Good morning. Today's target is a DUF1905 domain-containing protein from bacteria. DUF stands for "domain of unknown function", and the stretch shown may be one domain of the protein. The binder is an antibody Fv, one heavy and one light variable domain. Numbering simply runs along each chain as shown, not by an antibody scheme.

Target sequence: MEWVFDGEIFEWRGPAPFFFVAMPESDSAELKDEARSLIYWGQIPVHVVIGDTAFRTALFPKNGRYLVPLKDAVRSAAGIGEGDLITVALRPAWPSDDAPG

Starting binder, heavy then light: VH: QVQLPESGPRLVKPSETLSLTCSVSGESVSNIKYYWTWIRQHPGKGLEWIGNINYALNPQYSPSLKTRLTISIDTSKNQFYLRLNSATAADTAVYYCARIDNIFLIDVDKYEVDNVWGQGTTVTVSS VL: DIVMTQSPLSLPVTPGEPASISCRSSQSLVSFDGNNLLDWYLQKPGQSPQLLIYLASRRASGVPDRFSGSGSGTYFTLKISRVEAEDVGVYYCMQALRLPLTFGQGTKVEIK

The predicted pose of the binder on its target:
Amino acid sequence: MEWVFDGEIFEWRGPAPFFFVAMPESDSAELKDEARSLIYWGQIPVHVVIGDTAFRTALFPKNGRYLVPLKDAVRSAAGIGEGDLITVALRPAWPSDDAPG
Amino acid sequence: QVQLPESGPRLVKPSETLSLTCSVSGESVSNIKYYWTWIRQHPGKGLEWIGNINYALNPQYSPSLKTRLTISIDTSKNQFYLRLNSATAADTAVYYCARIDNIFLIDVDKYEVDNVWGQGTTVTVSS
Amino acid sequence: DIVMTQSPLSLPVTPGEPASISCRSSQSLVSFDGNNLLDWYLQKPGQSPQLLIYLASRRASGVPDRFSGSGSGTYFTLKISRVEAEDVGVYYCMQALRLPLTFGQGTKVEIK
Repeated sequence: MEWVFDGEIFEWRGPAPFFFVAMPESDSAELKDEARSLIYWGQIPVHVVIGDTAFRTALFPKNGRYLVPLKDAVRSAAGIGEGDLITVALRPAWPSDDAPG
Repeated sequence: QVQLPESGPRLVKPSETLSLTCSVSGESVSNIKYYWTWIRQHPGKGLEWIGNINYALNPQYSPSLKTRLTISIDTSKNQFYLRLNSATAADTAVYYCARIDNIFLIDVDKYEVDNVWGQGTTVTVSS
Repeated sequence: DIVMTQSPLSLPVTPGEPASISCRSSQSLVSFDGNNLLDWYLQKPGQSPQLLIYLASRRASGVPDRFSGSGSGTYFTLKISRVEAEDVGVYYCMQALRLPLTFGQGTKVEIK
């Protein structure tokens, strides 16, 4: 199953800056129920596509929503930054999809 | 330089609550790139993970301890805590706090992982 | 829970000679990004554990290059190319793929 949503890139201000885009709350609840067995350290591993840029990350739960981390390399490759409105497509990274030898 | 001294009572009576504090210096407990972690070492045995907390996540607990365990964080004091209710002799151990990198937020190709442990504190559960 | 099994449990060594410790996991430790989530720690006598190797093969900061890690999936090896007296202690492997985090039983390295 794949989720597609729009979101604005925001900075999480703390001792160090991190950038995220948030999943809608209802999509986050669906994803949590579907991918409960994939939880890594409280996070959910996903495949993500923004524009022509594909990458792998782990979703960060916050206040009933999952946050998609947007590392520097991803922001540079996709030409995106804080305040941009983006369309995100993501799906859980099931082990069968990533089956190494 | 990050330091993680553990503190709390060294002797706990059976059925009482084992309570420990990790006082963090050189790094903020609110930094979401870290899991603030408790690990223990029983006498003459290996290491056992107890649980952790990330500032933005709910605490995560070892299944064998979950019903008795609370881990919490206080950003104003820059500390995180272990509470283990209904202590028994089986809880006698050296308790370590540790800072463990969240490899999902750091670029491991650019930055080295730097998991840091405290010095450890011995807790004895005995009459 | 992922079971971690170390071999040997006791390893007497002569300084200057190589040493090797193995670690097996009950499940593959390959994460969704292709990394093997296997760490090695050394606990020197009277000290807390210190990280030696992370992601199966990467040396932590300040760790001498005589330490190397290798392996993938379910079988991993820590090698010390030339043992020094300061290398004595208990070596642990730890998997970081799934909670609860689990450790091997430890390998005690000592001078014979």

Every structure and every verdict in this talk comes from computation, and no experiment has checked any of them.

Let's look at the target's site first. Much of it is greasy and aromatic: W12, F18, F20 and F60 sit on strands, with P61 and P69 nearby. Beside them runs a loop holding Y40, W41, G42 and Q43, which offers flat rings, exposed backbone and a polar side chain. Further out come R56, K71 and D72, where charge matters.

The starting antibody leans on this surface mostly with its heavy chain. Heavy I32 and L105 reach the greasy patch, heavy Y35 and Q60 hold the W41 loop, and light F32 settles around the target's P45 and R56. We make edits one after another, each on the parent sequence, meaning the best design so far. Try to guess each result before I give it.

## Trial 1: heavy A56K

The edit swaps a small alanine in CDR-H2, the second heavy-chain binding loop, for a long, positively charged lysine. The alanine touches the target's W12 and F60.

Binding of this binder to the target, given A56K, is predicted to stay level, so the parent sequence is unchanged. K56 still rests on W12 and F60, probably through the carbon chain beneath its charge. Elsewhere, heavy K110 now forms a salt bridge with the target's D72, yet no overall gain is predicted.

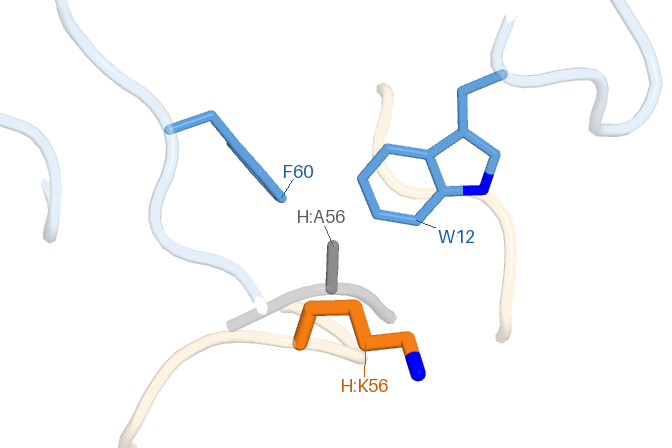
Heavy A56K beside target residues W12 and F60, with the old side chain in gray, the new one in orange and the target in blue. Throughout, dashed lines are the polar contacts of just the one model drawn; a bond that most other predictions lack is treated as absent in the text.

## Trial 2: heavy L105V

Heavy L105 sits in CDR-H3, the third heavy-chain loop, and lies against the target's F18, F60 and P69. The edit trims it to valine, still greasy but shorter.

What is modeled in this case is L105V, and it appears to impair binding to the target. The parent sequence stands. The model cannot place V105 with confidence, so there are no contacts to read from it. A likely reason is that valine is too small to fill leucine's place.

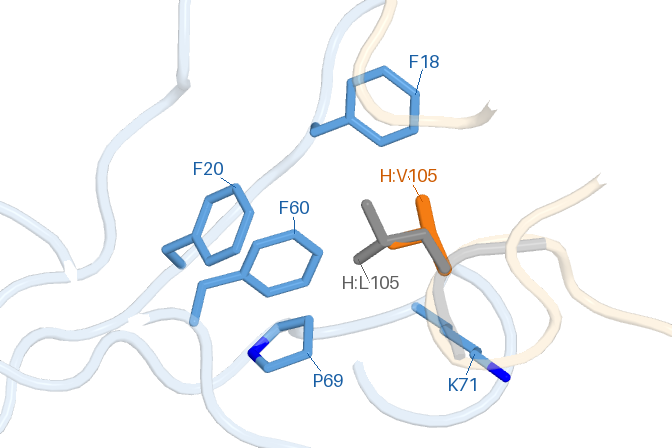
Heavy L105V near target residues F18, F20, F60, P69 and K71.

## Trial 3: heavy L105A

Same position, same parent, smaller replacement: alanine takes over from the leucine that covers the target's F18, F60 and P69.

Put simply, L105A is predicted to make this binder stick to the target less tightly, and it is not carried forward. A105 manages only a faint touch on the target's K71. The contacts with the rings and the proline are gone, which fits the loss of greasy bulk.

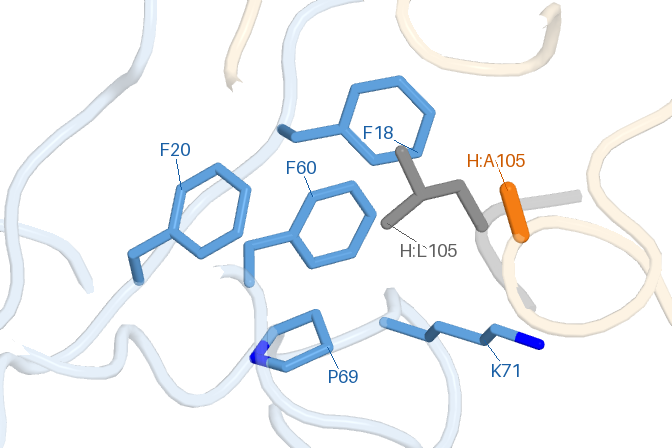
Heavy L105A near target residues F18, F20, F60, P69 and K71.

## Trial 4: light L97I

Now the light chain. L97, in CDR-L3, packs against the target's Y40. The edit to isoleucine keeps the size and greasiness and changes only the shape.

Benchmarked against the running best, the L97I variant is predicted to rank equally for binding, and the parent sequence stays. I97 has only a slight contact with Y40. Perhaps this contact contributes little to begin with.

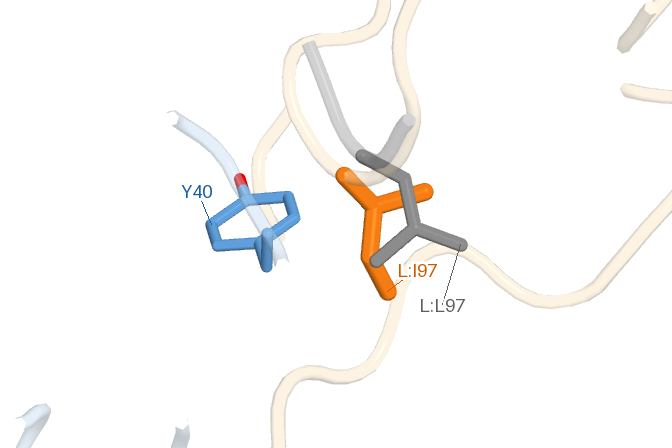
Light L97I beside target residue Y40.

## Trial 5: light L97S

Here is a harsher test of the same spot: serine, small and polar, replaces the leucine that packs on the target's Y40.

Binding of this binder to the target, given L97S, is expected to stay level. The parent sequence carries on as it was. S97 only grazes Y40, while heavy L105 reaches the target's F20 and heavy K110 pairs with D72. Those additions might offset a small loss, but the contacts cannot settle that.

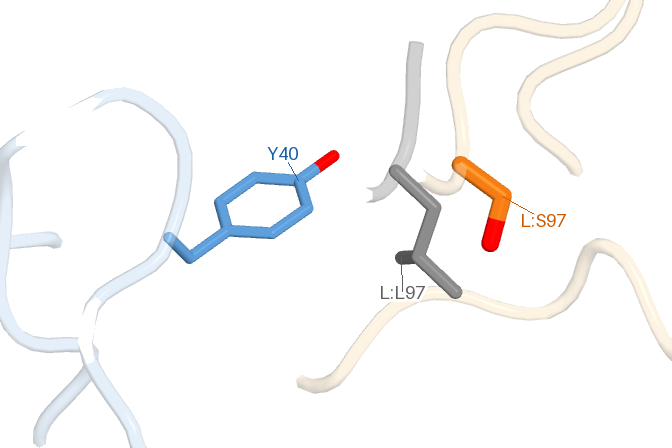
Light L97S beside target residue Y40.

## Trial 6: heavy Y35I

Heavy Y35, in CDR-H1, packs on the target's W41, hydrogen-bonds to that residue's backbone and also hydrogen-bonds to Q43. The edit puts in isoleucine, which is greasy but has neither a ring nor a hydroxyl.

What is modeled in this case is Y35I, and it appears to impair binding to the target by a large margin. The parent sequence is kept. I35 has no confidently modeled position. Whatever its pose, its side chain cannot form hydrogen bonds, and that probably accounts for part of the loss.

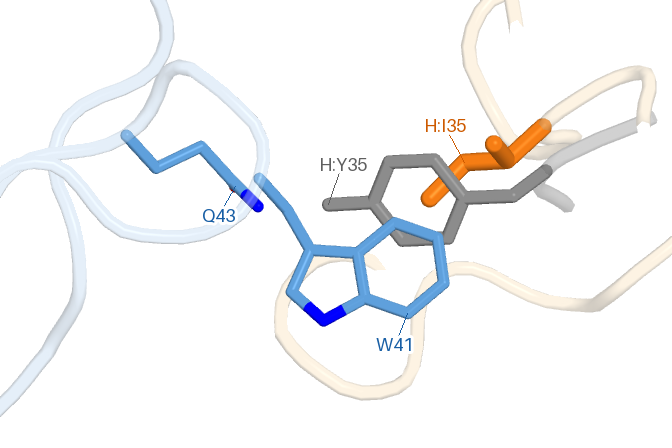
Heavy Y35I near target residues W41 and Q43.

## Trial 7: light L97M

Back to light L97 and its contact with the target's Y40. This edit brings in methionine, long, flexible and still greasy.

Put simply, L97M is predicted to make this binder stick to the target just as before, so the parent sequence does not change. M97 makes only a slight contact with Y40. Nearby, heavy D107 moves against the target's K71 but also close to D72, a like charge. Three quite different side chains have now left the prediction level here, which suggests a tolerant position.

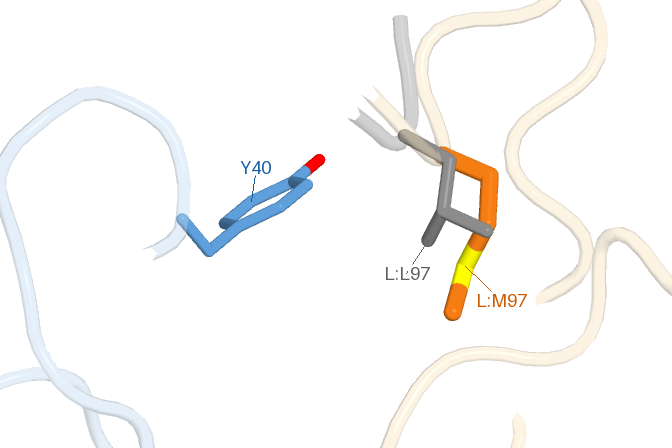
Light L97M beside target residue Y40.

## Trial 8: heavy N52G

Heavy N52, in CDR-H2, has only a faint contact with the target's W41. The edit removes its side chain altogether, leaving glycine.

Benchmarked against the running best, the N52G variant is predicted to rank higher for binding. It becomes the new parent sequence. G52 itself still barely meets W41, but heavy T37 and W49 now pack on that ring, and light L99 reaches Y40. There are losses too, including heavy Y35's hydrogen bond to the W41 backbone. One plausible reading is that a smaller residue lets its neighbors close in.

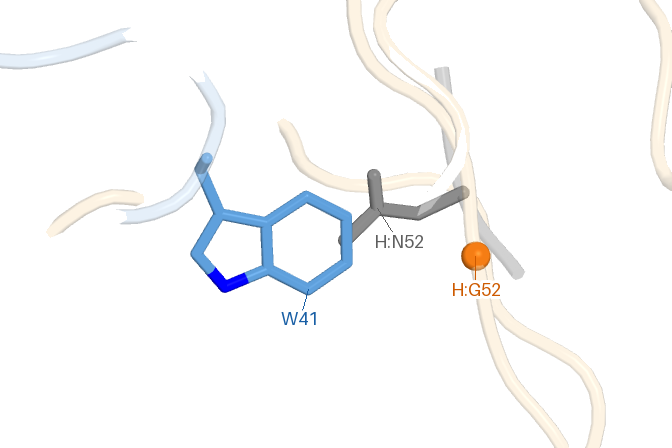
Heavy N52G near target residue W41.

## Trial 9: heavy I32Q

From the new parent, we turn to heavy I32 in CDR-H1. It packs on the target's W12, F20 and F60. The edit makes it glutamine, similar in reach but polar.

Binding of this binder to the target, given I32Q, is predicted to drop sharply, and the parent sequence stays. Q32 hydrogen-bonds to the backbone of the target's A16, but its packing on the three rings is gone. A polar side chain probably suits this greasy patch poorly.

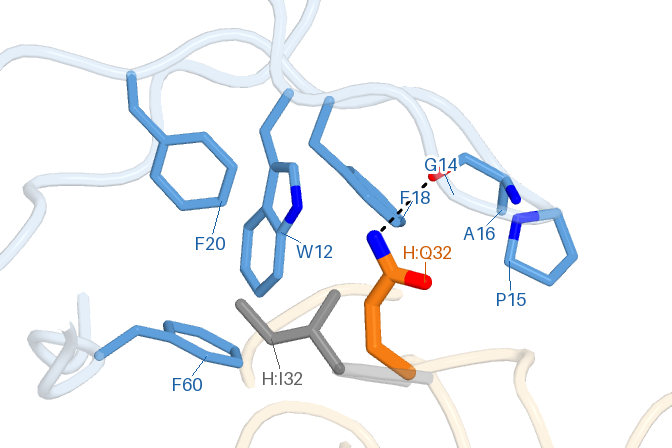
Heavy I32Q near target residues W12, G14, P15, A16, F18, F20 and F60.

## Trial 10: heavy L105V

This edit returns, now on a parent carrying heavy G52. In this setting L105 packs on the target's F18, F20 and F60, and valine again shortens it.

What is modeled in this case is L105V, and it appears once more to impair binding to the target. The parent sequence is unchanged. This time V105 is placed, touching F18 and F60 but not F20. The smaller side chain likely covers less of the patch.

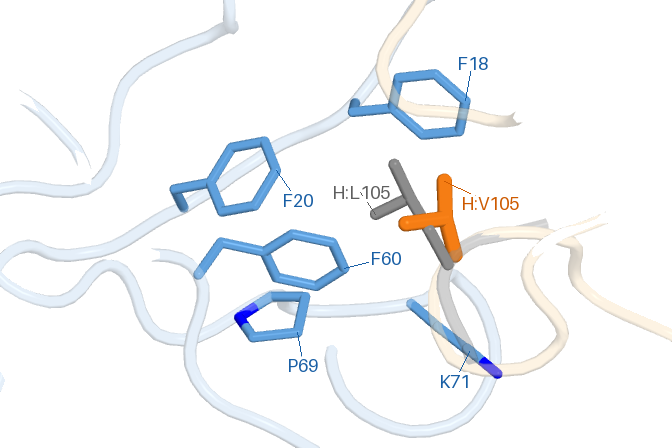
Heavy L105V on the newer parent, near target residues F18, F20, F60, P69 and K71.

## Trial 11: heavy N102F

Heavy N102, in CDR-H3, hydrogen-bonds to the target's Q43 and packs on F60. The edit replaces this compact polar residue with a large aromatic phenylalanine.

Put simply, N102F is predicted to make this binder stick to the target far less tightly, and it is left behind. F102 packs on Q43, A58 and F60, so it gains contact. But its side chain cannot replace the hydrogen bond, and heavy F104 lets go of the target's Y40. Losing that polar partner, perhaps with some crowding, may explain the drop.

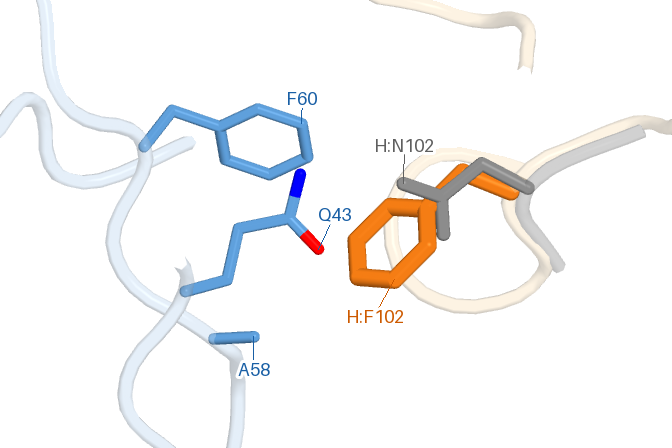
Heavy N102F near target residues Q43, A58 and F60.

## Trial 12: light S31A

Light S31 lies in CDR-L1 and, in the current parent, has no lasting contact with the target. The edit to alanine removes its hydroxyl.

Benchmarked against the running best, the S31A variant is predicted to rank equally for binding, so the parent sequence holds. A31 has no lasting contact either. With nothing touching before or after, a level result is unsurprising.

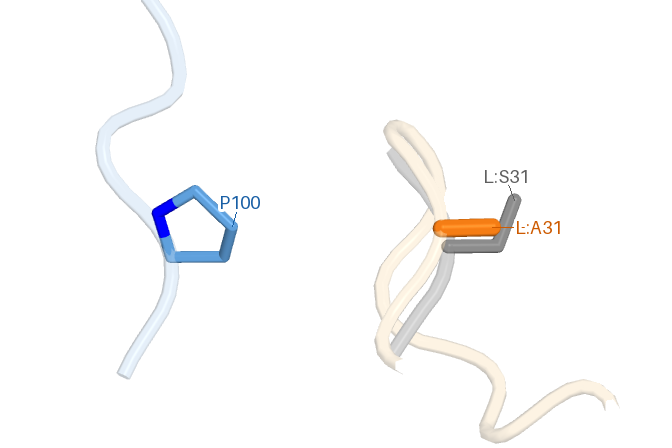
Light S31A, with target residue P100 drawn.

## Trial 13: heavy Y55G

Heavy Y55, in CDR-H2, packs on the target's F60 and hydrogen-bonds to the backbone of P61. The edit to glycine takes away both ring and hydroxyl.

Binding of this binder to the target, given Y55G, is predicted to drop, and the parent sequence remains. G55 has no steady target contact. Heavy S28 and S30 pick up the target's P15, but heavy T37 loses W41 and L105 loses F18. The missing side chain is the simplest explanation.

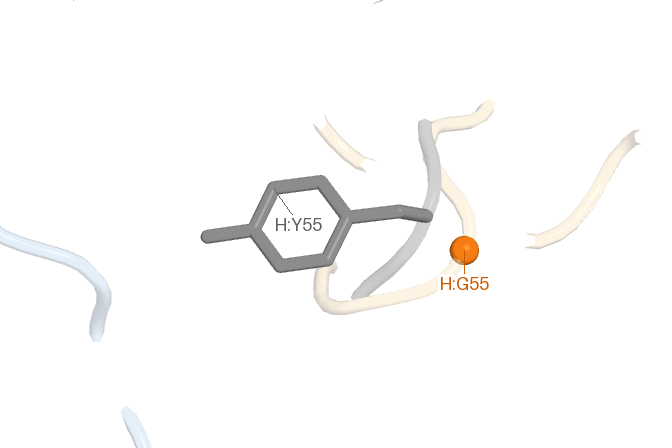
Heavy Y55G, with the old binder laid onto the new pose and no target residue close enough to be drawn.

## Trial 14: heavy I32K

We return to heavy I32, which packs on the target's W12, F20 and F60. This edit brings in lysine, long and positively charged.

What is modeled in this case is I32K, and it appears to impair binding to the target. The parent sequence stays. K32 actually keeps a good deal: it packs on W12, F18 and F20 and hydrogen-bonds to the W12 backbone. The likely cost is placing a charge among greasy rings, which those contacts do not seem to repay.

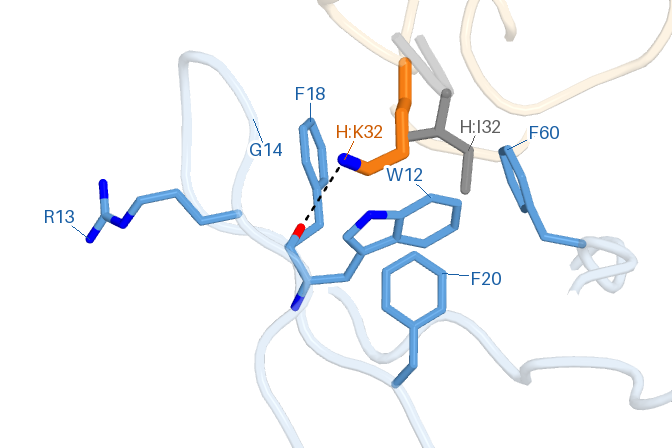
Heavy I32K near target residues W12, R13, G14, F18, F20 and F60.

## Trial 15: heavy G52A

Heavy G52, brought in at trial 8, sits faintly against the target's W41. The edit adds a single methyl group, making alanine.

Put simply, G52A is predicted to make this binder stick to the target less tightly, so glycine stays in the parent sequence. A52 does pack on W41. Yet heavy T37 loses its own contact with that ring, and heavy N102 loses its hydrogen bond to Q43. Even a methyl may take up space the neighbors need.

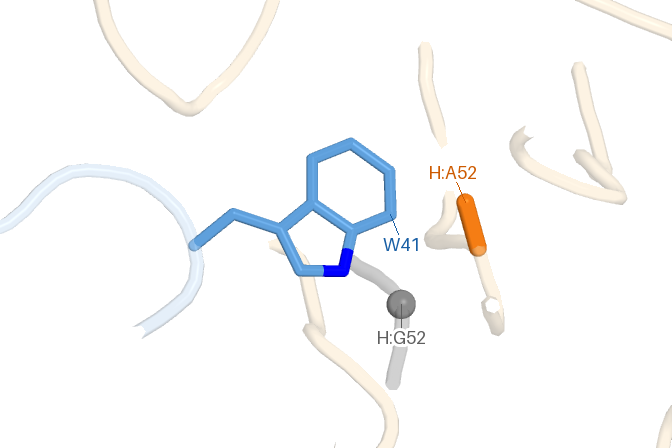
Heavy G52A near target residue W41.

## Trial 16: heavy Y55L

Heavy Y55 again, with its packing on the target's F60 and its hydrogen bond to the P61 backbone. Leucine restores bulk compared with glycine, but offers no ring or hydroxyl.

Benchmarked against the running best, the Y55L variant is predicted to rank lower for binding, and the parent sequence stands. L55 finds no steady contact with the target. Greasy bulk alone does not seem to replace tyrosine, probably because the hydrogen bond is lost.

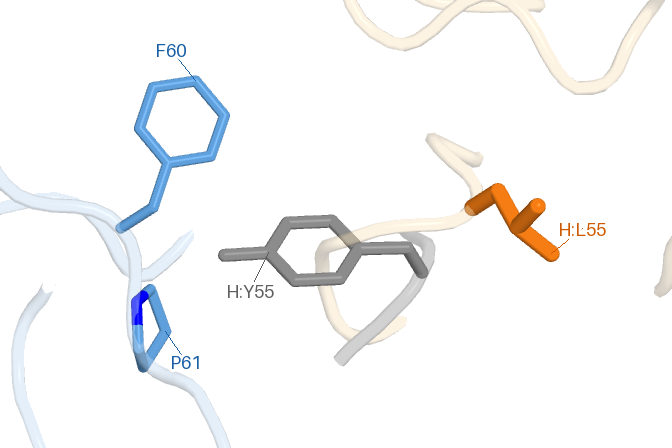
Heavy Y55L near target residues F60 and P61.

## Trial 17: heavy N54R

Heavy N54, in CDR-H2, hydrogen-bonds to the backbone of the target's W41. The edit to arginine gives a longer, positively charged side chain.

Binding of this binder to the target, given N54R, is predicted to drop, so asparagine remains in the parent sequence. R54 keeps that hydrogen bond, adds one to Q43 and packs on Q43 and F60. Meanwhile heavy T37 and Q60 lose their packing on W41, and light L99 loses Y40. The larger side chain may be displacing its neighbors.

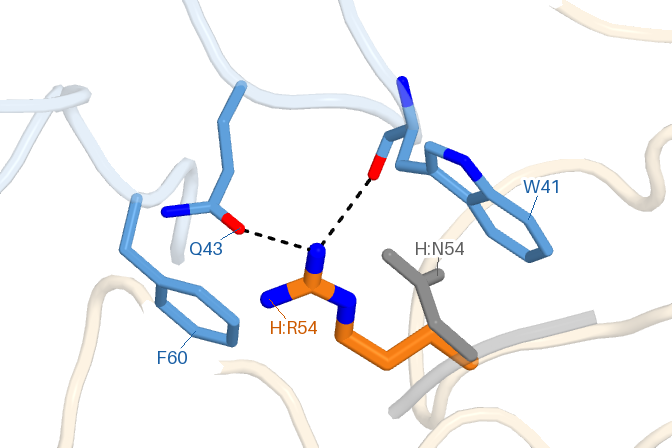
Heavy N54R near target residues W41, Q43 and F60.

## Trial 18: light D33L

Light D33, in CDR-L1, just touches the target's R56. The edit replaces this negative charge, facing a positive one, with greasy leucine.

What is modeled in this case is D33L, and it appears to enhance binding to the target. It joins heavy N52G in the parent sequence. L33 packs on R56, while heavy F104 gains P45 and F60 and heavy I103 gains Y40. Light F32 gives up T57. Perhaps the aspartate was too loosely engaged to repay burying its charge, though the contacts do not prove it.

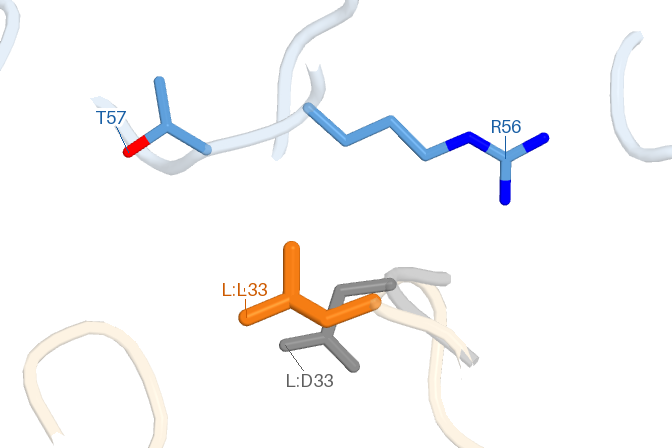
Light D33L near target residues R56 and T57.

## Where the design ends up

The best design carries two edits, heavy N52G and light D33L, and is predicted to bind far better than the starting antibody.

Final binder, heavy then light: VH: QVQLPESGPRLVKPSETLSLTCSVSGESVSNIKYYWTWIRQHPGKGLEWIGGINYALNPQYSPSLKTRLTISIDTSKNQFYLRLNSATAADTAVYYCARIDNIFLIDVDKYEVDNVWGQGTTVTVSS VL: DIVMTQSPLSLPVTPGEPASISCRSSQSLVSFLGNNLLDWYLQKPGQSPQLLIYLASRRASGVPDRFSGSGSGTYFTLKISRVEAEDVGVYYCMQALRLPLTFGQGTKVEIK

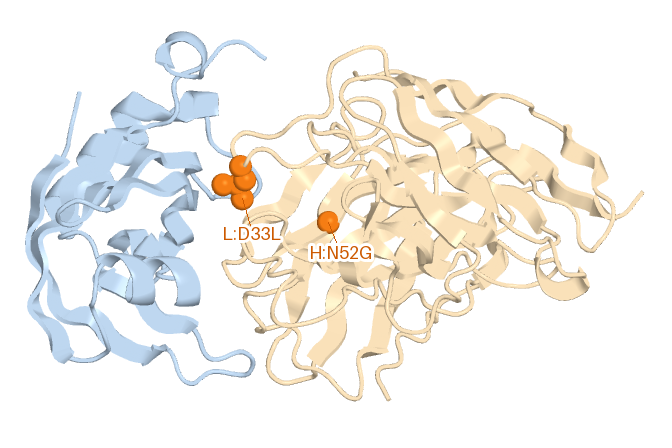
The whole final complex, with the target in pale blue, the binder in pale orange and the side chains that differ from the start as orange spheres.

## What this target wants

The predictions favor greasy side chains of the right size against the aromatic patch of W12, F18, F20 and F60. At heavy 32 that means isoleucine: glutamine and lysine both lose, even with new hydrogen bonds. At heavy 105 it means leucine, since valine and alanine both fall short.

Around W41 and Q43, they favor shape plus hydrogen bonding. Keep tyrosine at heavy 35, and asparagine at heavy 54 and 102, though each rests on a single replacement. Keep heavy 52 as glycine, because asparagine and alanine both rank lower. Heavy 55 wants tyrosine, which serves F60 and P61 where glycine and leucine do not.

On the light chain, leucine at 33 is favored over aspartate beside R56, for reasons still uncertain. Light F32 makes many contacts in the final model, but no trial tests it.

Light 97 tolerates every change tried, and heavy 56 and light 31 each tolerate the one tried, so expect little from those swaps. Above all, avoid polar or charged groups in the greasy patch, and avoid added bulk beside W41 and Q43. Several losing edits gain contacts of their own while their neighbors lose some, so judge the whole interface and not the new side chain alone.